Minibinder variants against the H15 domain of Euphorbia esula histone H1

The target was the H15 domain of histone H1 from Euphorbia esula.

Target sequence: SHPSFFEMISDAISTLKERTGSSQYAINKFVEDKHKQLPSNFRKLLLFHLKKLVASGKLVKVKNSFKLPS

Starting binder, the first template: MSVSEEIAQNKSFLADFKEELAENAADIAELKAEIASGKLGRRELRRKKKELKRAKQSYEFNKEQIKDFRADIARLKRKRRRQRRQQ

A model of the two together, with the target as the first chain:
């Protein structure tokens, strides 16, 4: 099993602490490196959840990067 | 989920990754122009080159996802054709 997508994405962004935010690639790599039991369609689901979280205000997208709100 | 619904979902994901790829390409072009301008100091140049490397990595990642989605859609379309022949 694995944490929720929001928890995994939040952990990635918080841990990576990149000045310009974390890219989809960086978040994907971090989560895949940390969790061994992800669904086979994880990469599809990750982009879906990133977009959903931006739409709901739980993430902020700046160009090709994602940040947690202030 | 039916095969037709799976195809539609994969086409929606494909469109999303294509949008991200276009954004990556635009960022790469902008960064390359800034780097080629000759107007950046040494520290700024190093920062822009790191940004370019990250943008290229994202571009290649999204390009690969698009390739995979296209392959999945093709496979699903073949499956749907087989099912329709059996009906």
């Amino acid at each position: 099993s694995h944490p929720s997508f929001f928890e995994m994405i939040s952990d990635a962004i918080s841990t990576l602490k990149e000045r310009t935010g974390s890219s989809q690639y960086a978040i994907n790599k971090f989560v895949e490196d940390k969790h061994k039991q992800l669904p086979s369609n994880f990469r599809k689901l990750l982009l879906f959840h990133l977009k959903k979280l931006v739409a709901s205000g739980k993430l902020v997208k700046v160009k090709n990067s994602f940040k947690l709100p202030s | 989920m039916s095969v037709s619904e799976e195809i539609a979902q994969n086409k929606s994901f494909l469109a999303d990754f294509k949008e991200e790829l276009a954004e990556n390409a635009a960022d790469i072009a902008e960064l390359k122009a800034e780097i080629a301008s000759g107007k950046l100091g040494r520290r700024e140049l190093r920062r822009k080159k790191k940004e370019l490397k990250r943008a290229k990595q994202s571009y290649e990642f999204n390009k690969e996802q698009i390739k995979d989605f296209r392959a999945d859609i093709a496979r699903l379309k073949r499956k749907r054709r087989r099912q329709r022949r059996q009906q």

All structures and binding effects described here came from computation rather than measurement.

Against the template, E23->G likely tied on predicted binding. Binder E23, in helix 1, had formed a salt bridge with target K61, while the glycine could not be placed reliably. The tie suggested that this bridge was dispensable. The template was kept.

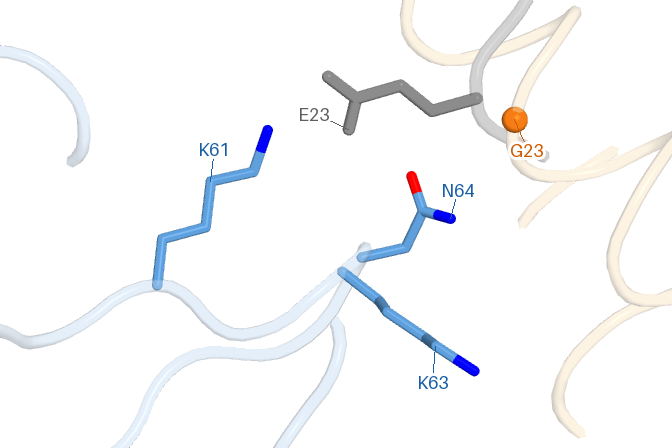
E23->G near target K61, K63 and N64, with the old side chain in gray, the new in orange and target residues in blue. Throughout, dashed lines are the polar contacts of just the one model drawn; only those that persist from model to model count as bonds in the text.

The binder bearing Q65->D was predicted to hold the target less well than the template. Q65, in helix 2, had rested against target R43, and the aspartate's placement was uncertain. An acid might seem a natural partner for arginine, but this shorter side chain may have been unable to preserve the packing. It was dropped.

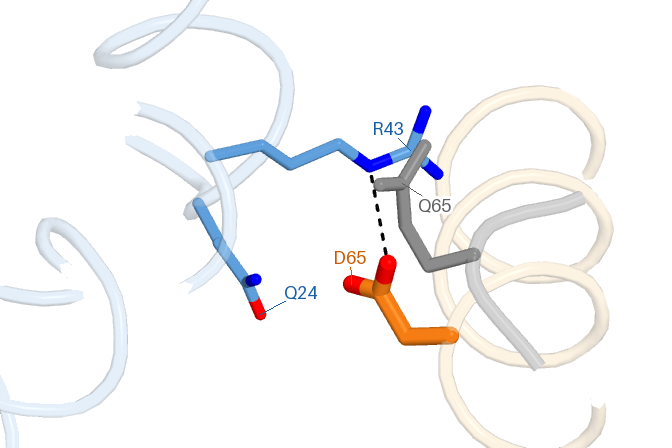
Q65->D with target Q24 and R43.

The prediction for R47->F was a probable gain in affinity. R47, in helix 2, had put a positive charge close to target R19, whereas phenylalanine lay against target T20. Binder R54 also gained a salt bridge to target E18 and a hydrogen bond to the backbone of target G21, and binder E20 met target L47. Relief of charge repulsion plausibly helped. This variant became the template.

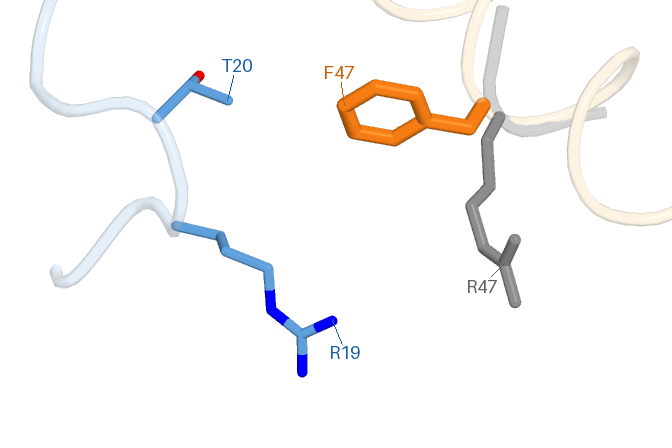
R47->F with target R19 and T20.

The computed verdict on E23->N was reduced binding. Asparagine lost the bridge to target K61, found no lasting partner, and the binder shifted. Binder Q9 and F13 gained packing, but binder E19, E20 and N24 lost their links to target K51, L47 and N64, respectively. Since glycine had been tolerated here, the shift seemed a likelier cause than the missing K61 bridge. The template stayed.

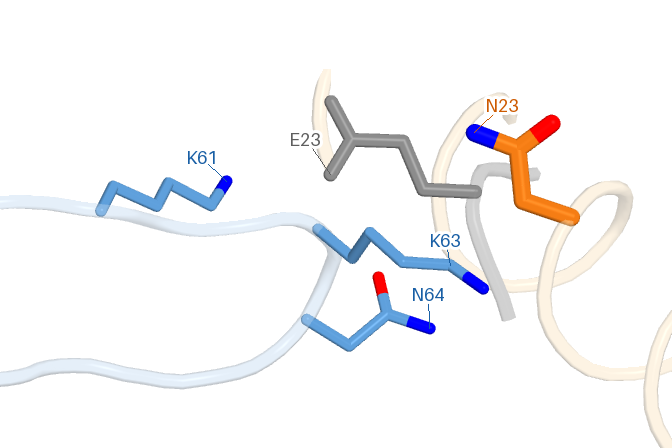
E23->N with target K61, K63 and N64.

Against the template, D16->W won on predicted binding by a wide margin. D16, in helix 1, had leaned only on target K51. Tryptophan spread across target L47, K51 and K61 and hydrogen bonded to target Q24. Binder F13 and F17 gained packing too, although some contacts, including binder E19's bridge to target K51, disappeared. The large ring probably helped by covering the leucine and the nonpolar stems of the lysines. It was carried forward.

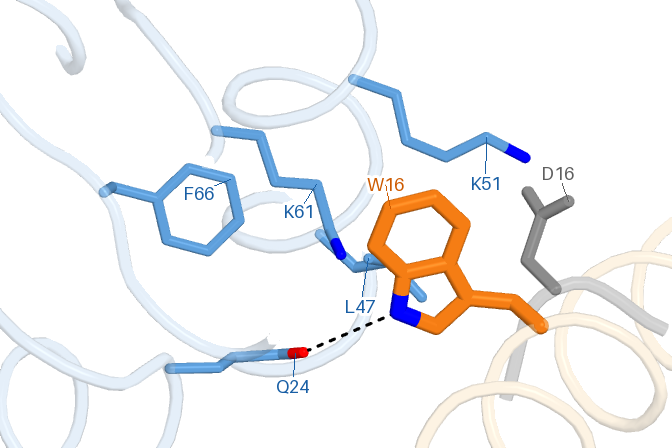
D16->W with target Q24, L47, K51, K61 and F66.

The binder bearing E51->Q/F61->L/F69->T, all in helix 2, was modelled as binding slightly worse than the template. Q51 lost glutamate's hydrogen bond to target T20 and only grazed it. L61 still met target Q24 and Y25 but no longer reached N28, and T69 only brushed target K44, where phenylalanine had packed. Thinner packing may have contributed, but no single substitution could be blamed. The set was dropped.

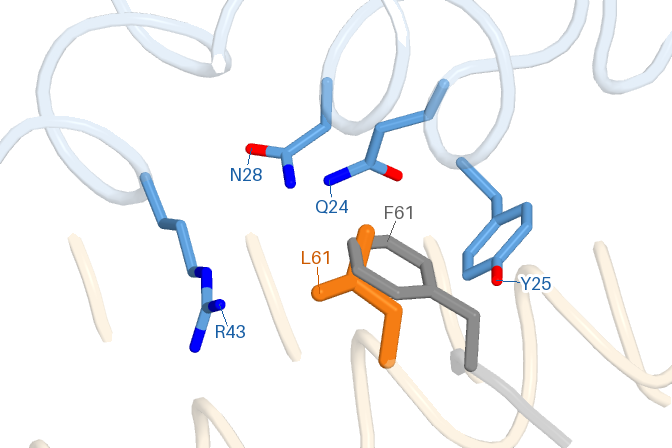
F61->L with target Q24, Y25, N28 and R43.

F69->Q read as a probable gain in predicted affinity. Phenylalanine had lain against target K44, while glutamine hardly reached it, so the contacts did not explain the gain. A polar side chain may simply have suited this spot beside a charged residue. The variant became the template.

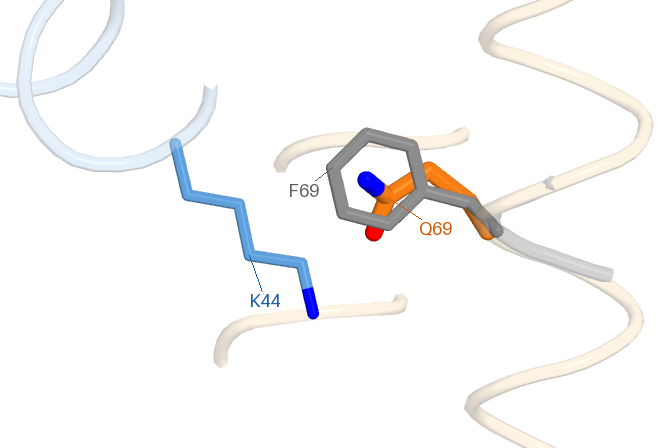
F69->Q with target K44.

The verdict on W16->N/S58->E was improved binding in the prediction. N16 stayed against target L47 and K51 but gave up tryptophan's contacts with Q24 and K61. In helix 2, S58 had only skimmed target S23 and Y25. Glutamate packed against both and hydrogen bonded to S23 and the backbone of target Q24 and Y25, as a carboxylate can at the start of a helix. Binder E19 also regained its bridge to target K51. Both substitutions were carried forward, though this variant could not separate their effects.

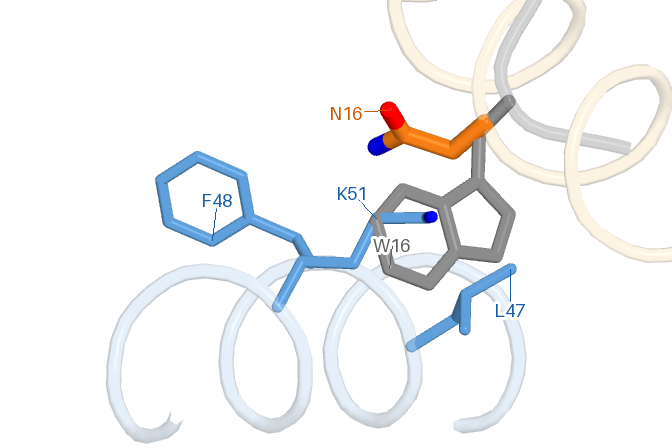
W16->N with target L47, F48 and K51, the old binder laid onto the new pose.

Against the template, D27->N likely tied on computed binding. D27, in helix 1, had been at the edge of contact with target K63 and N64. Asparagine settled against N64 and hydrogen bonded to it, but binder R54 lost its links to target E18 and T20, perhaps cancelling any benefit. The template was unchanged.

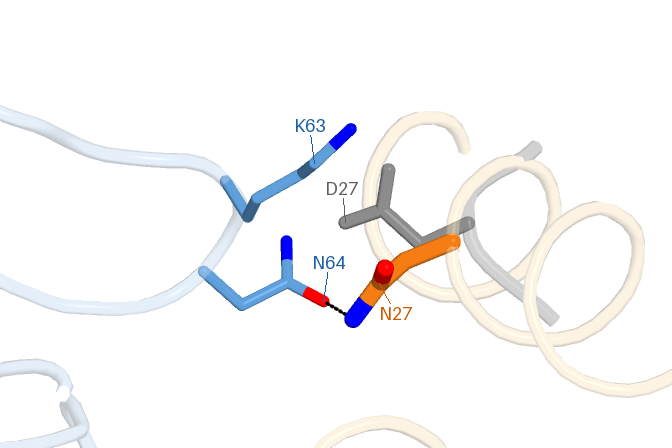
D27->N with target K63 and N64.

The binder bearing S4->T/E23->G/Q57->I was expected to stick about as well as the template. Position 4, in helix 1, had no lasting target contact with either residue, and G23 gave up the bridge to target K61. In helix 2, isoleucine lay against target Y25 as glutamine had, so a more hydrophobic side chain brought no evident benefit. The set was not adopted.

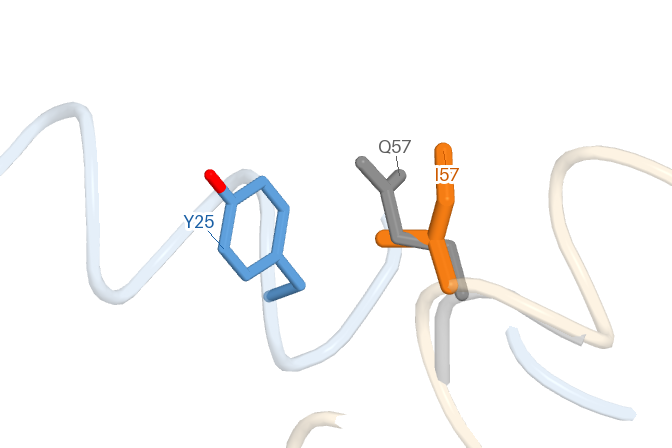
Q57->I with target Y25.

The prediction for E23->G/D27->N/Q69->T was probably a slight gain in affinity. G23 traded the bridge to target K61 for a faint touch on target N64, N27 turned a marginal contact with N64 into a hydrogen bond, and T69 rested on target K44 as Q69 did in this comparison. The first two substitutions had each tied alone on earlier templates, so the gain could have come from threonine or from the combination. All three entered the template.

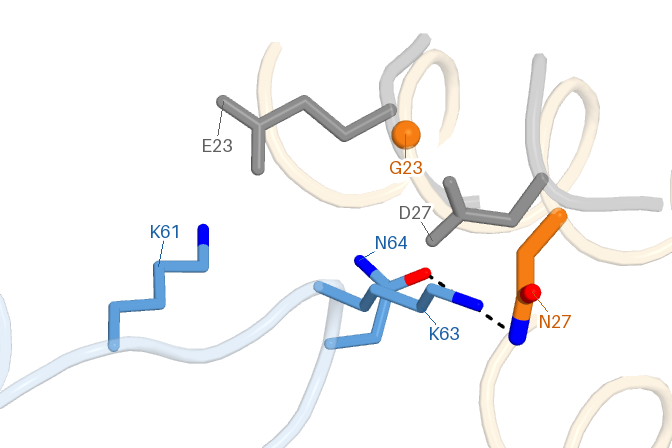
D27->N and E23->G with target K61, K63 and N64.

The computed verdict on G23->E/E51->Q/N62->Q was essentially unchanged binding. E23 restored the bridge to target K61, and Q51 hydrogen bonded to target T20, which E51 had only grazed. Q62, in helix 2, preserved asparagine's hydrogen bond to target Q24. The added polar contacts may have earned little because water competes for such groups. The template was kept.

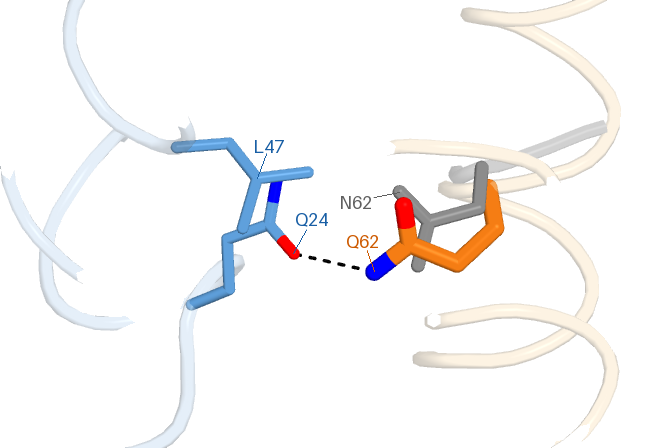
N62->Q with target Q24 and L47.

Against the template, E58->A likely tied on predicted binding. Alanine lost the hydrogen bonds to target S23 and the backbone of Q24 and Y25, and scarcely reached Y25. Elsewhere, binder E44 gained a salt bridge to target R19. The glutamate's network thus seemed worth less than it looked, which cautioned against crediting it alone for the earlier paired gain. E58 stayed.

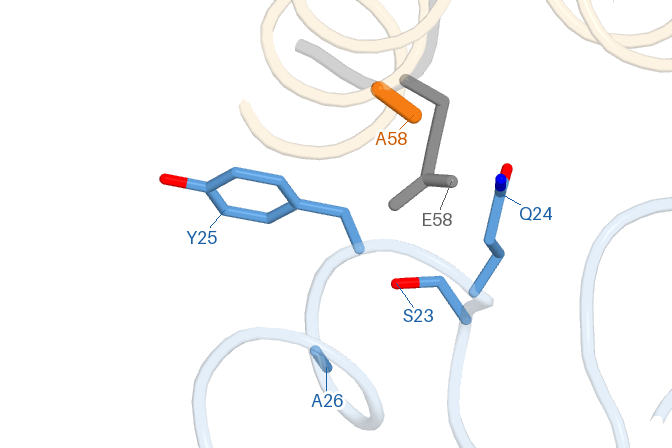
E58->A with target S23, Q24, Y25 and A26.

The binder bearing N16->L was predicted to hold the target about as well as the template. Leucine kept asparagine's packing against target L47 and K51 and added F48, but binder F13 lost its own contact with F48. One side chain may merely have taken over from another. N16 was retained.

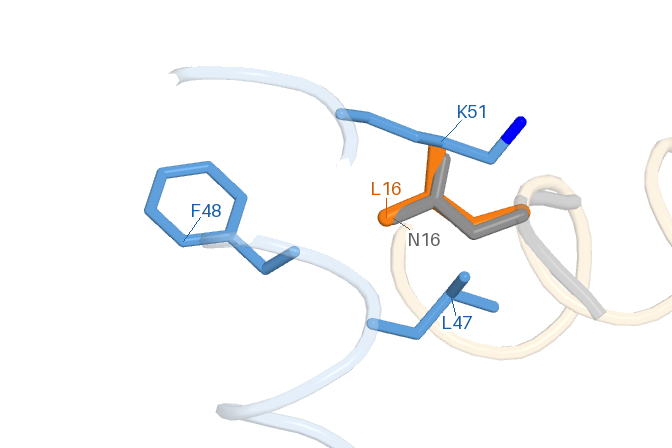
N16->L with target L47, F48 and K51.

E20->M/A33->R/Q57->E probably made no real difference to modelled affinity. In helix 1, M20 stayed against target L47 and exchanged the salt bridge to target K61 for packing against Q24, while position 33 had no stable target contact before or after. E57 largely withdrew from target Y25, and binder E58 also lost contacts there. Gains and losses may have balanced. The set was not kept.

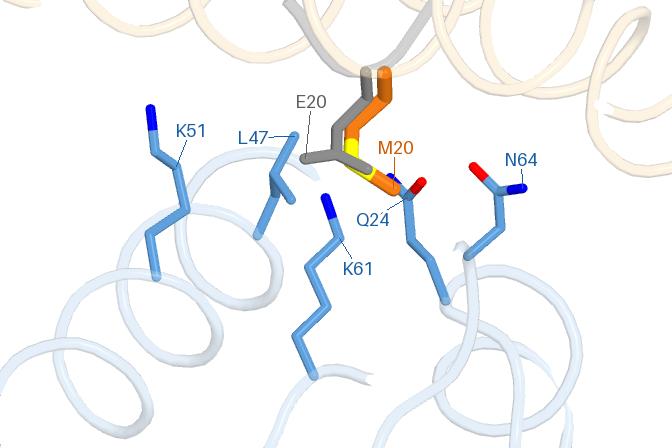
E20->M with target Q24, L47, K51, K61 and N64.

The verdict on Q65->M was no real change in predicted binding. Methionine lay along target R43 as glutamine had. Given the earlier loss with aspartate, this suggested that the position suited a longer, uncharged side chain, polar or not. The template stayed.

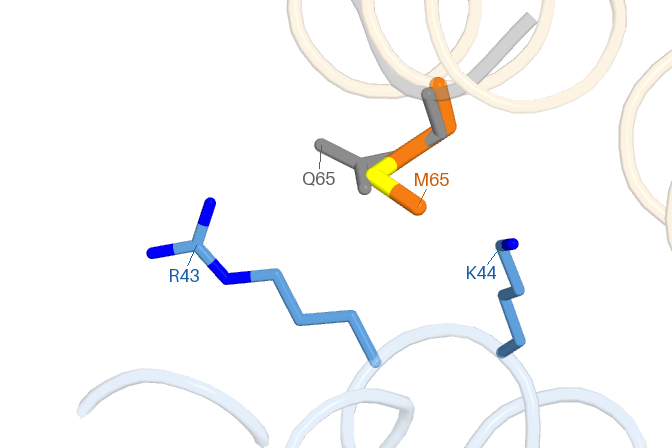
Q65->M with target R43 and K44.

The best design overall was the last template, carrying D16->N/E23->G/D27->N/R47->F/S58->E/F69->T. It was predicted to bind far better than the start, and its interface was modelled with confidence.

Final binder: MSVSEEIAQNKSFLANFKEELAGNAANIAELKAEIASGKLGRRELRFKKKELKRAKQEYEFNKEQIKDTRADIARLKRKRRRQRRQQ

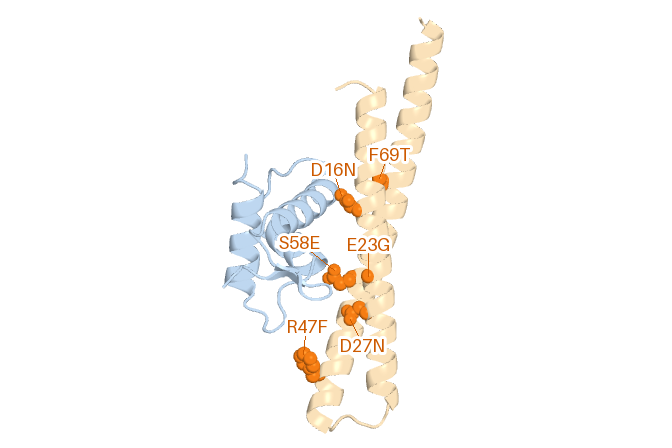
The whole final complex, with the target in pale blue, the binder in pale orange and side chains that differ from the start as orange spheres.

Overall, the predictions favored a helix 1 that covered target K44, L45, L47, F48 and K51, using aromatic F13 and F17 and an uncharged residue at 16. Tryptophan there far outdid aspartate, and asparagine and leucine served about equally in a later template. Around this patch, binder N10, E19, E20 and N27 made polar contacts with target K44, K51, K61 and N64, respectively. In helix 2, F61 covered target Q24, Y25, N28 and R43, flanked by binder Q57, E58 and N62, while D72 paired with target K44. The roles of F13, F17 and F61 were inferred mainly from contacts, since none was changed alone.

The predictions also favored phenylalanine over arginine at binder position 47, a long neutral side chain at 65, and a neutral polar one at 69. They argued against a positive charge beside target R19, aspartate at binder 16 or 65, and asparagine at binder 23. Extra salt bridges and hydrogen bonds from binder positions 23, 27 and 58 did little for predicted affinity on their own.